# Fitting a nanobody to a nucleotidyltransferase surface

This site on a nucleotidyltransferase family protein from a Deltaproteobacteria bacterium mixes nonpolar and aromatic side chains with glutamates, lysines and an accessible strand edge. A binder has to cover the greasy parts while leaving the charges and backbone groups with water or a polar partner.

Target sequence: MMDTSHKLQKLIAKAIATKDKLERQIYVAAVISSAFEKKGIQTVLVGGAVVEYYTAGGYTTADIDMILPPLEKEEVESVMKELGFERFEDYRHWLHPDIPVPVEFPPGPLQVGHLLIQEVNEIEVEKIKLKILKVEDILLDRLIMAQEWKDLQTQIQAEMLMYAHYAEIDWAYVHQKSSQFGILKQFQKVQRRVKQRVKGK

Starting nanobody, numbered sequentially along the chain like the target: QVQLVESGGGLVQPRGSLRLSCAASGFTVTSALMSWYRQAPGKEREMVSTIFGTIGAINYSDSVKGRFTISRDNAKNTVYLHMNSLKPEDTAVYYCNALSKSLNPWGQGTQVTVSS

Folding the sequences together gives this model.
Amino acid sequence: MMDTSHKLQKLIAKAIATKDKLERQIYVAAVISSAFEKKGIQTVLVGGAVVEYYTAGGYTTADIDMILPPLEKEEVESVMKELGFERFEDYRHWLHPDIPVPVEFPPGPLQVGHLLIQEVNEIEVEKIKLKILKVEDILLDRLIMAQEWKDLQTQIQAEMLMYAHYAEIDWAYVHQKSSQFGILKQFQKVQRRVKQRVKGK
Amino acid sequence: QVQLVESGGGLVQPRGSLRLSCAASGFTVTSALMSWYRQAPGKEREMVSTIFGTIGAINYSDSVKGRFTISRDNAKNTVYLHMNSLKPEDTAVYYCNALSKSLNPWGQGTQVTVSS
């Protein structure tokens, strides 16, 4: 009979041994997801690490961001301390002395713009299920940020996502949501640029 | 020289099984996001399954979850798609893709036909 505490400690040791930055980030996220799931708490990977995953490291970030449901601080602290993480400033920011992957729990709920996200993608790492935003939703998130903050970096991330996943993206969904979010012209401009690159292949 | 070569397609009865292979050269399959896509006649290409990194992070589309299994043989630098419980709706050309910082090659595809 496998002891869940011992299983989690073995997974942490493996995360420490993982050299590739993106693989380490994914693995740490999966370990944290597993620890919360033991208590019936679902997590979803969001933010820059999702972009990094879908671009296979074409974009890089320092930390990982995960959305939690509303919880008491003590519940978050209990899980994270069991994994060996130490609180940094508040209950939303965590560091592990042996793992160079800062962990953040941004405020929920899980949403993009004003849309509550109800369906997510799921990847499997070492038989652990890790929930992650769908490529369409992280794309919309980056397009909203690019327009709202006039940020070239997030526009470039949106272009990378479109290029890498052009064949699988539900363009009708992205078009509809872009219209609803008031970003349709920006979406279409970026999509046209990427479409030409894809056709030139 | 980077190359992906798919094989293993063919004609199969409903509920049958096939194994597709994607042999990679010019890079190591564990260094990329390796993907299977498919494109049915008159339809858009869609993702089927992916496997990433030495850790083997795996994803499946909802339409194939529970029926298809992605795997790889790192010594042969080859990715597999084990397709079970095949349906006429699975009829498509299946493509292998590799994504990394510097690469995004596609194979030429292998036809899978499930008779109705």

All structures here are computer models, and every effect on binding is predicted from them rather than measured. Each mutant is compared with the parent sequence, meaning the best design up to that point.

## CDR2 and the helix it faces

At the start, the binder's CDR2 lies against the target helix bearing L22, E23 and I26, and pairs with the target strand at E124.

The substitution G53L ranks far below the parent sequence. The binder's glycine only grazes target E23, and with leucine the model finds no reliable pose. This version of the loop may lack room for a side chain, or need glycine's flexibility.

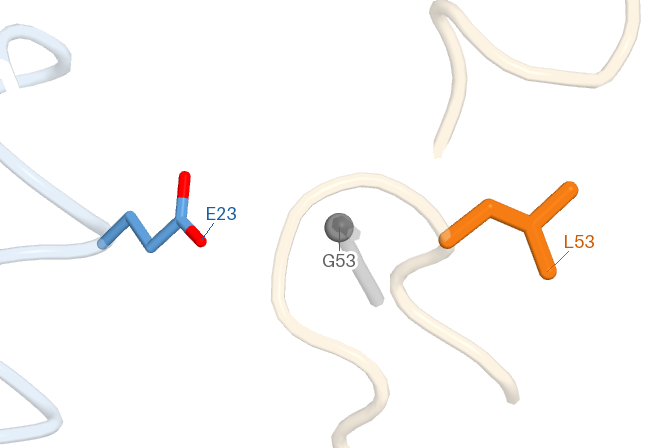
Binder G53L beside target E23, with the old residue in gray, the new one in orange and the target in blue. Here and below, any dashes link polar atoms that lie close in one sampled model; the description keeps to bonds found in a majority of the models.

I55S comes out far behind in the prediction. The isoleucine rests against target E23 and I26 and makes a backbone hydrogen bond to E23, whereas the serine mutant cannot be placed with confidence. Serine has the same backbone, so lost nonpolar bulk is the likelier cause.

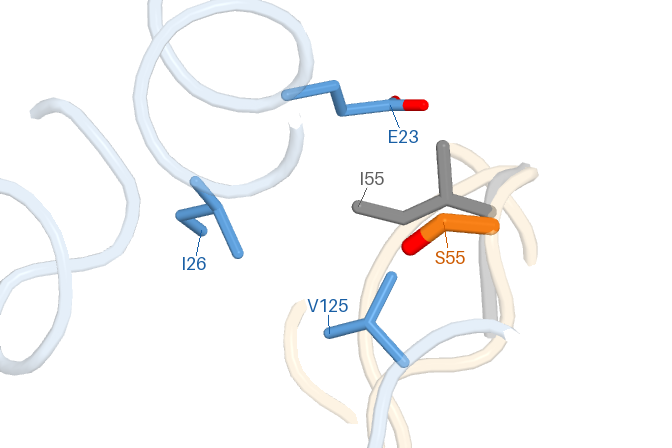
Binder I55S, overlaid on the parent pose, with target E23, I26 and V125.

A mutant combining G56R, I58V and, in CDR3, N104W scores below the parent sequence. The arginine only skims target E124, V125 and E126, forming no salt bridge. The valine keeps the backbone pairing with target E124 and adds packing there. The tryptophan touches target Y163, A164 and K201, but loses asparagine's backbone hydrogen bond to K201. Broader contact brings no predicted gain, though no single substitution can be blamed.

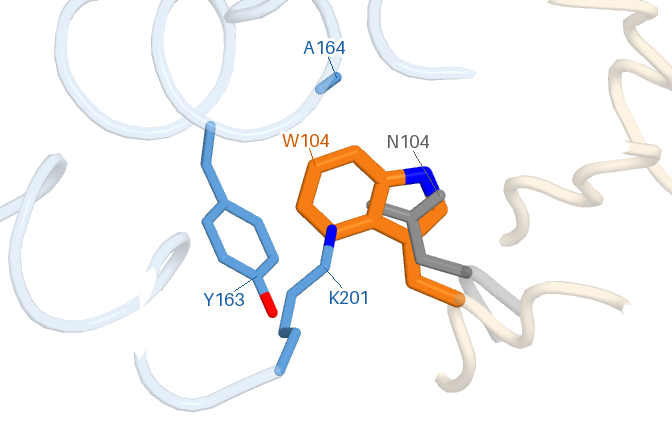
Binder N104W with target Y163, A164 and K201.

F52L is predicted to bind better and joins the parent sequence. Phenylalanine lies against target L22, I26 and A56, while leucine keeps L22 and trades the others for target Y53. A smaller, more flexible hydrophobe may fit this patch more comfortably than a rigid ring.

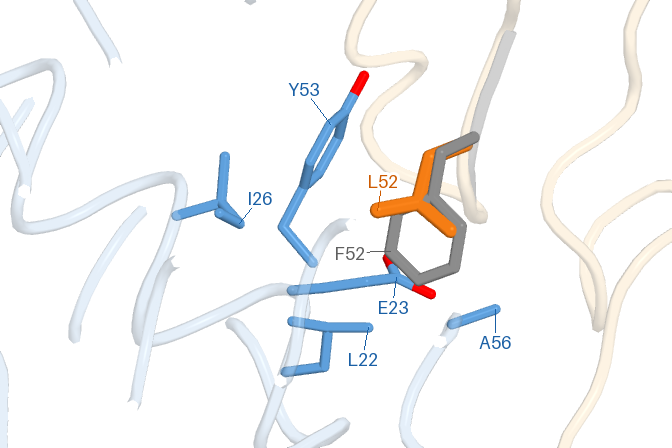
Binder F52L among target L22, E23, I26, Y53 and A56.

Together, T30S, L52F and L103G rank far lower. Binder position 30 still only brushes target E23, position 103 has no lasting target contact either way, and F52 recovers its old partners. Binder N59 also gains a hydrogen bond to target N121, and binder W106 meets target A167. Undoing F52L probably accounts for some of the drop, but the contacts do not explain the rest.

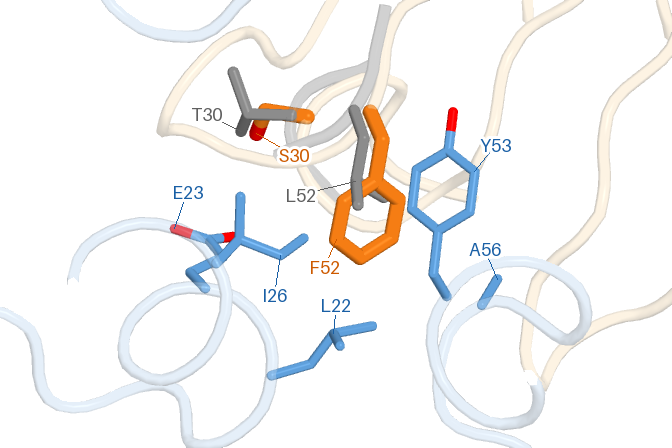
Binder L52F and T30S with target L22, E23, I26, Y53 and A56.

With T54E, the design comes out ahead in the prediction, and the glutamate is carried forward. Both residues make the same backbone hydrogen bond to target E23, so the contacts leave this gain unexplained.

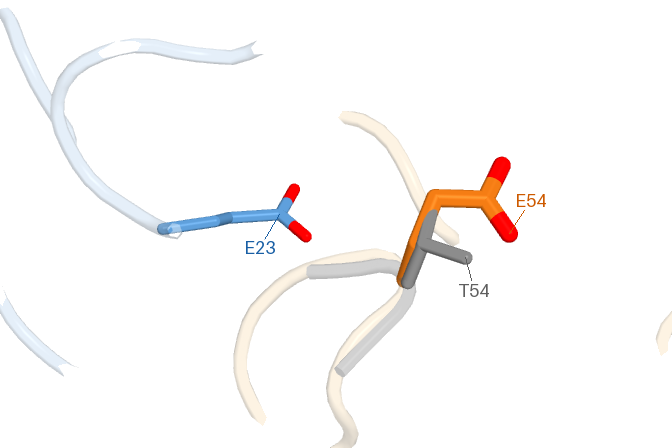
Binder T54E next to target E23.

The combination of T30D, I55E and G56E scores far below the parent sequence. Before the change, binder T30 and G56 lie at the fringes of target E23 and E124 respectively, and I55 nestles against target E23, I26 and Y27. Afterward, no dependable pose emerges. Placing acids near target glutamates and charging a nonpolar contact could both contribute.

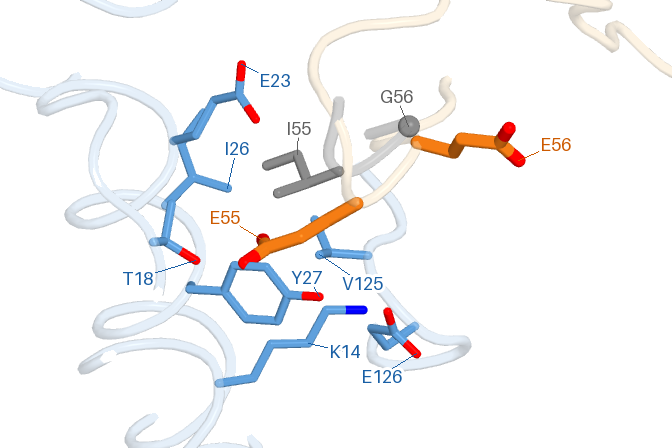
Binder I55E and G56E, overlaid on the parent pose, with target K14, T18, E23, I26, Y27, V125 and E126.

G53L, now flanked by L52 and E54, is predicted to bind far worse. Glycine's faint contact with target E23 again gives way to an uncertain pose, so these new neighbors are not enough to accommodate leucine.

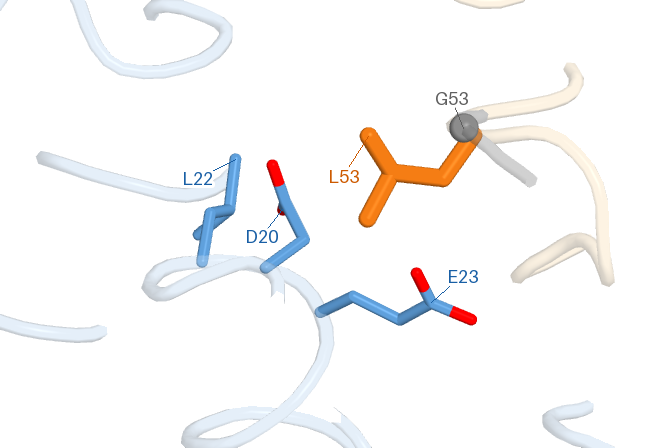
Binder G53L near target D20, L22 and E23.

## The CDR3 edge and the length of CDR2

In CDR3, N104M ranks lower than the parent sequence. Asparagine sits against target Y163, and methionine keeps that contact while reaching target A164. Since the extra packing does not help, this position may prefer a compact polar residue.

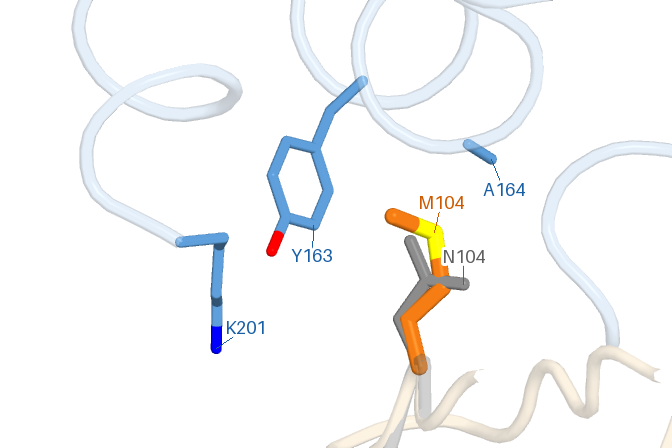
Binder N104M with target Y163, A164 and K201.

At the base of CDR2, T50D falls far behind in the prediction. Threonine and aspartate both make only glancing contact with target Y53, so the contacts offer no explanation. One possibility is the cost of shielding a charge from water without giving it a partner.

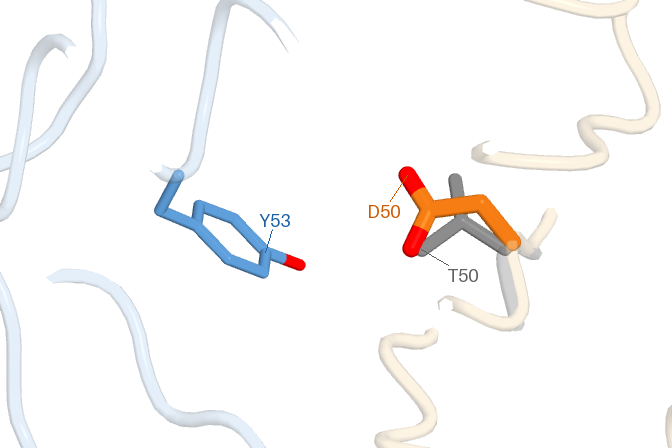
Binder T50D beside target Y53.

A mutant carrying G53L, G56P and N59S scores above the parent sequence and replaces it. Binder L53 now fits against target L22, E23, I26 and Y27, where glycine hardly reached E23. P56 lightly borders target E124, V125 and E126, and S59 preserves asparagine's contact with target I123.

Their neighbors change partners too. Binder I55 gives up its packing against target E23 and I26 and its backbone hydrogen bond to E23. Binder E54 gains packing and a salt bridge with target K14, while approaching the like charge of target E23. Leucine at 53 ranks far lower on its own, so proline, serine or both may let the loop rearrange around it. Proline's restricted backbone makes it a plausible cause, but no mutant isolates its effect.

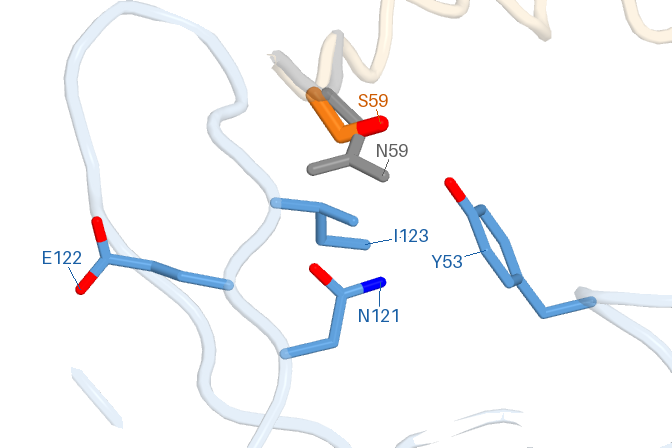
Binder N59S with target Y53, N121, E122 and I123.

N104F is predicted to bind far worse than this new parent sequence. Asparagine leans on target Y163, while the phenylalanine mutant has no trustworthy placement. Taken with methionine and tryptophan, this suggests that large nonpolar side chains suit the position poorly, even beside a tyrosine.

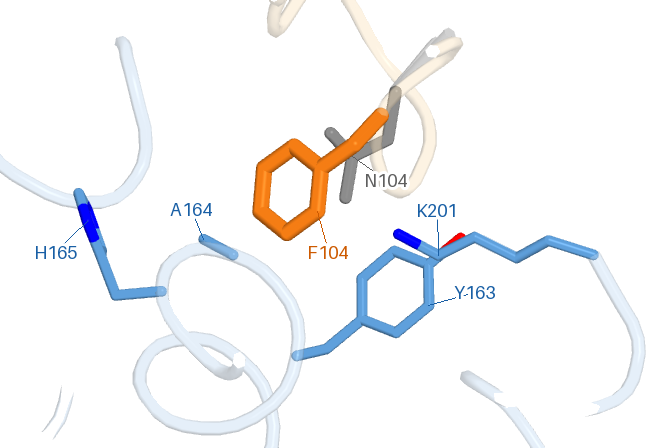
Binder N104F, overlaid on the parent pose, with target Y163, A164, H165 and K201.

N104D ranks about level, and the parent sequence keeps asparagine. Aspartate exchanges the contact with target Y163 for a salt bridge to target K201, and binder T50 gains a hydrogen bond to target Y53. A polar residue of similar size is tolerated, but the new bonds may only repay the lost packing and the cost of displacing water.

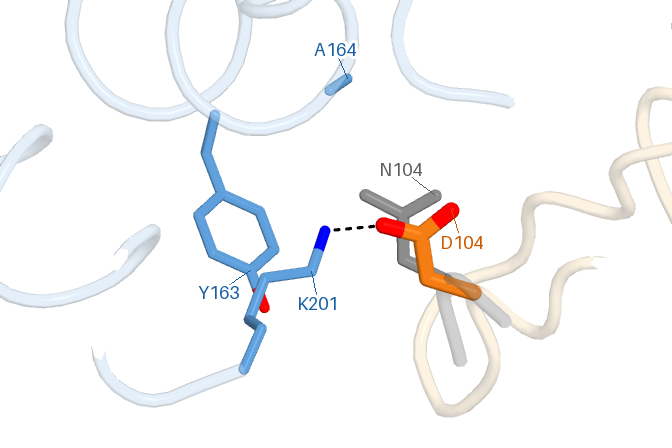
Binder N104D with target Y163, A164 and K201.

## The target strand and surrounding contacts

Combining L33N, S59W and L99I puts the design far behind in the prediction. In the parent sequence, L33 skirts target Y53, Y54, A56 and H165, S59 meets target I123, and L99 covers target T55, A56 and A164. The mutant yields no convincing complex. Added polarity at 33, bulk at 59 or altered branching at 99 could each be responsible.

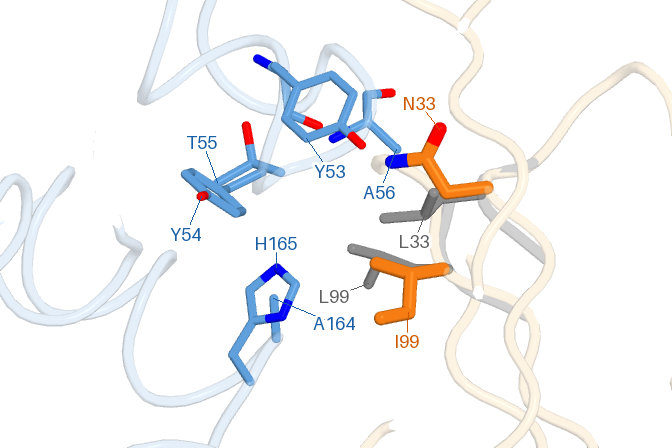
Binder L99I and L33N, overlaid on the parent pose, with target Y53, Y54, T55, A56, A164 and H165.

S59V alone scores far below the parent sequence. Serine touches target I123, but with valine the pose becomes unreliable. Since serine and asparagine are both accommodated, the position may need polarity or dislike branching next to the backbone, despite its nonpolar neighbor.

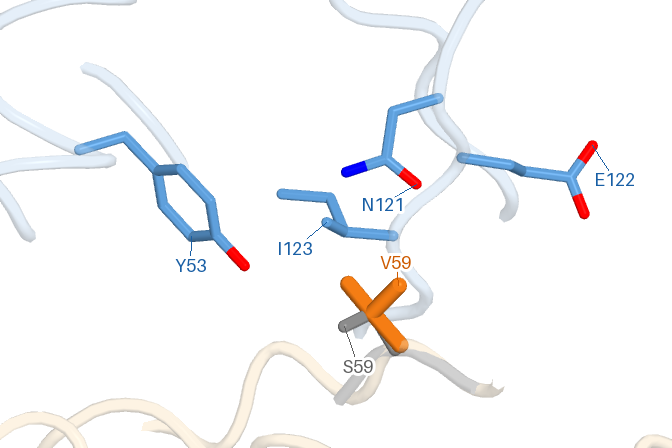
Binder S59V, overlaid on the parent pose, with target Y53, N121, E122 and I123.

The I58A mutant ranks far lower. Isoleucine pairs backbone to backbone with target E124, a bond alanine could make in principle, yet the model cannot settle on a pose. Beta-branched residues favor extended strands, so the side chain may hold the backbone in shape. Consistent with that, valine retains the bond in the earlier combined mutant.

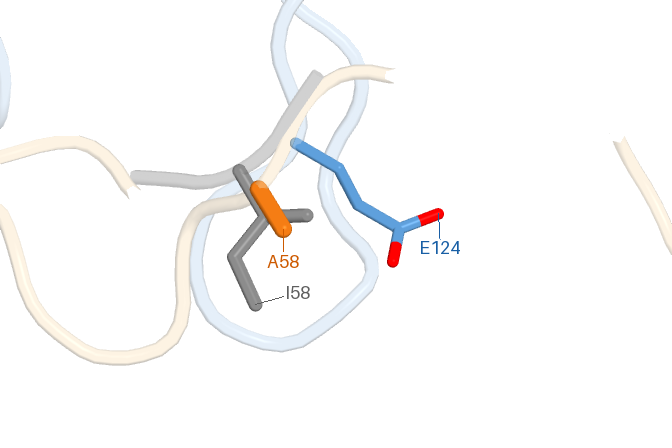
Binder I58A, overlaid on the parent pose, with target E124.

E54Y scores about the same as the parent sequence and is not adopted. Tyrosine keeps the packing against target K14 and the backbone hydrogen bond to target E23. It loses both the salt bridge to K14 and the repulsion from E23, effects that may roughly cancel.

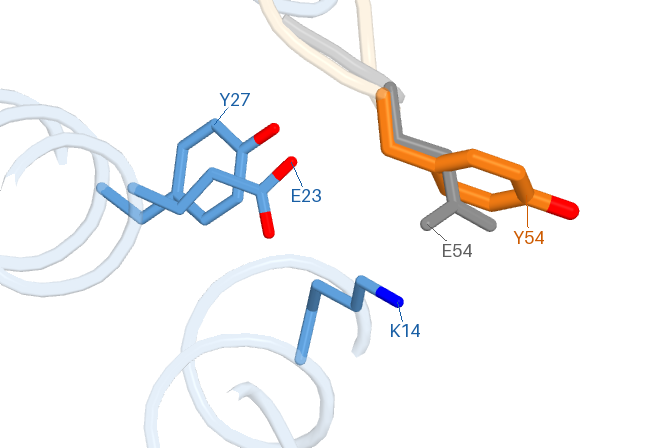
Binder E54Y with target K14, E23 and Y27.

## The interface as a whole

The best design carries F52L, G53L, T54E, G56P and N59S, all in CDR2. Its interface is modelled with confidence, and it is predicted to bind far better than the starting nanobody.

Final sequence: QVQLVESGGGLVQPRGSLRLSCAASGFTVTSALMSWYRQAPGKEREMVSTILLEIPAISYSDSVKGRFTISRDNAKNTVYLHMNSLKPEDTAVYYCNALSKSLNPWGQGTQVTVSS

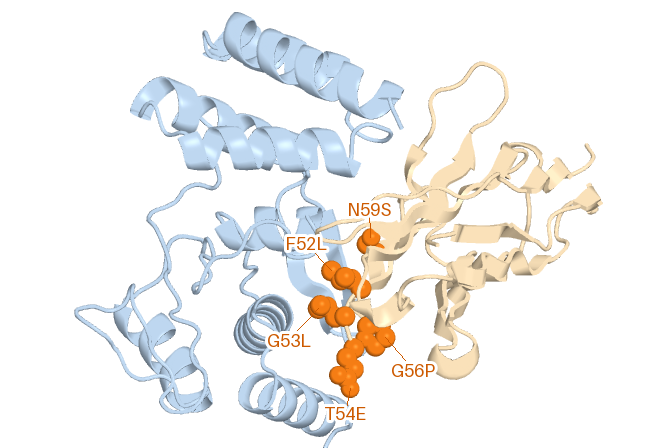
The final complex, with the target in pale blue, the binder in pale orange and side chains that differ from the start as orange spheres.

The predictions favor aliphatic side chains on CDR2: L52 against target Y53, L53 against target L22, E23, I26 and Y27, and I55, now against target K10, L11, K14, Y27 and E126. Leucine at 53 is favored only in the company of P56 and S59. Binder position 54 accepts glutamate or tyrosine beside target K14. Along the target strand, the preference is for isoleucine at binder position 58 and a small polar residue at 59.

Elsewhere, unchanged residues carry the modelled interface. In the binder's framework, Y37 hydrogen-bonds to target E168, M47 lies against that same glutamate, and R45 and W106 meet target A167. In CDR3, L99 covers target T55, A56 and A164, K101 touches target G57, and position 104 does best with asparagine or aspartate.

The predictions argue against shrinking binder I55 or I58, putting aspartate at 50 or valine at 59, adding acids at 30, 55 and 56 together, and placing a large hydrophobe at 104.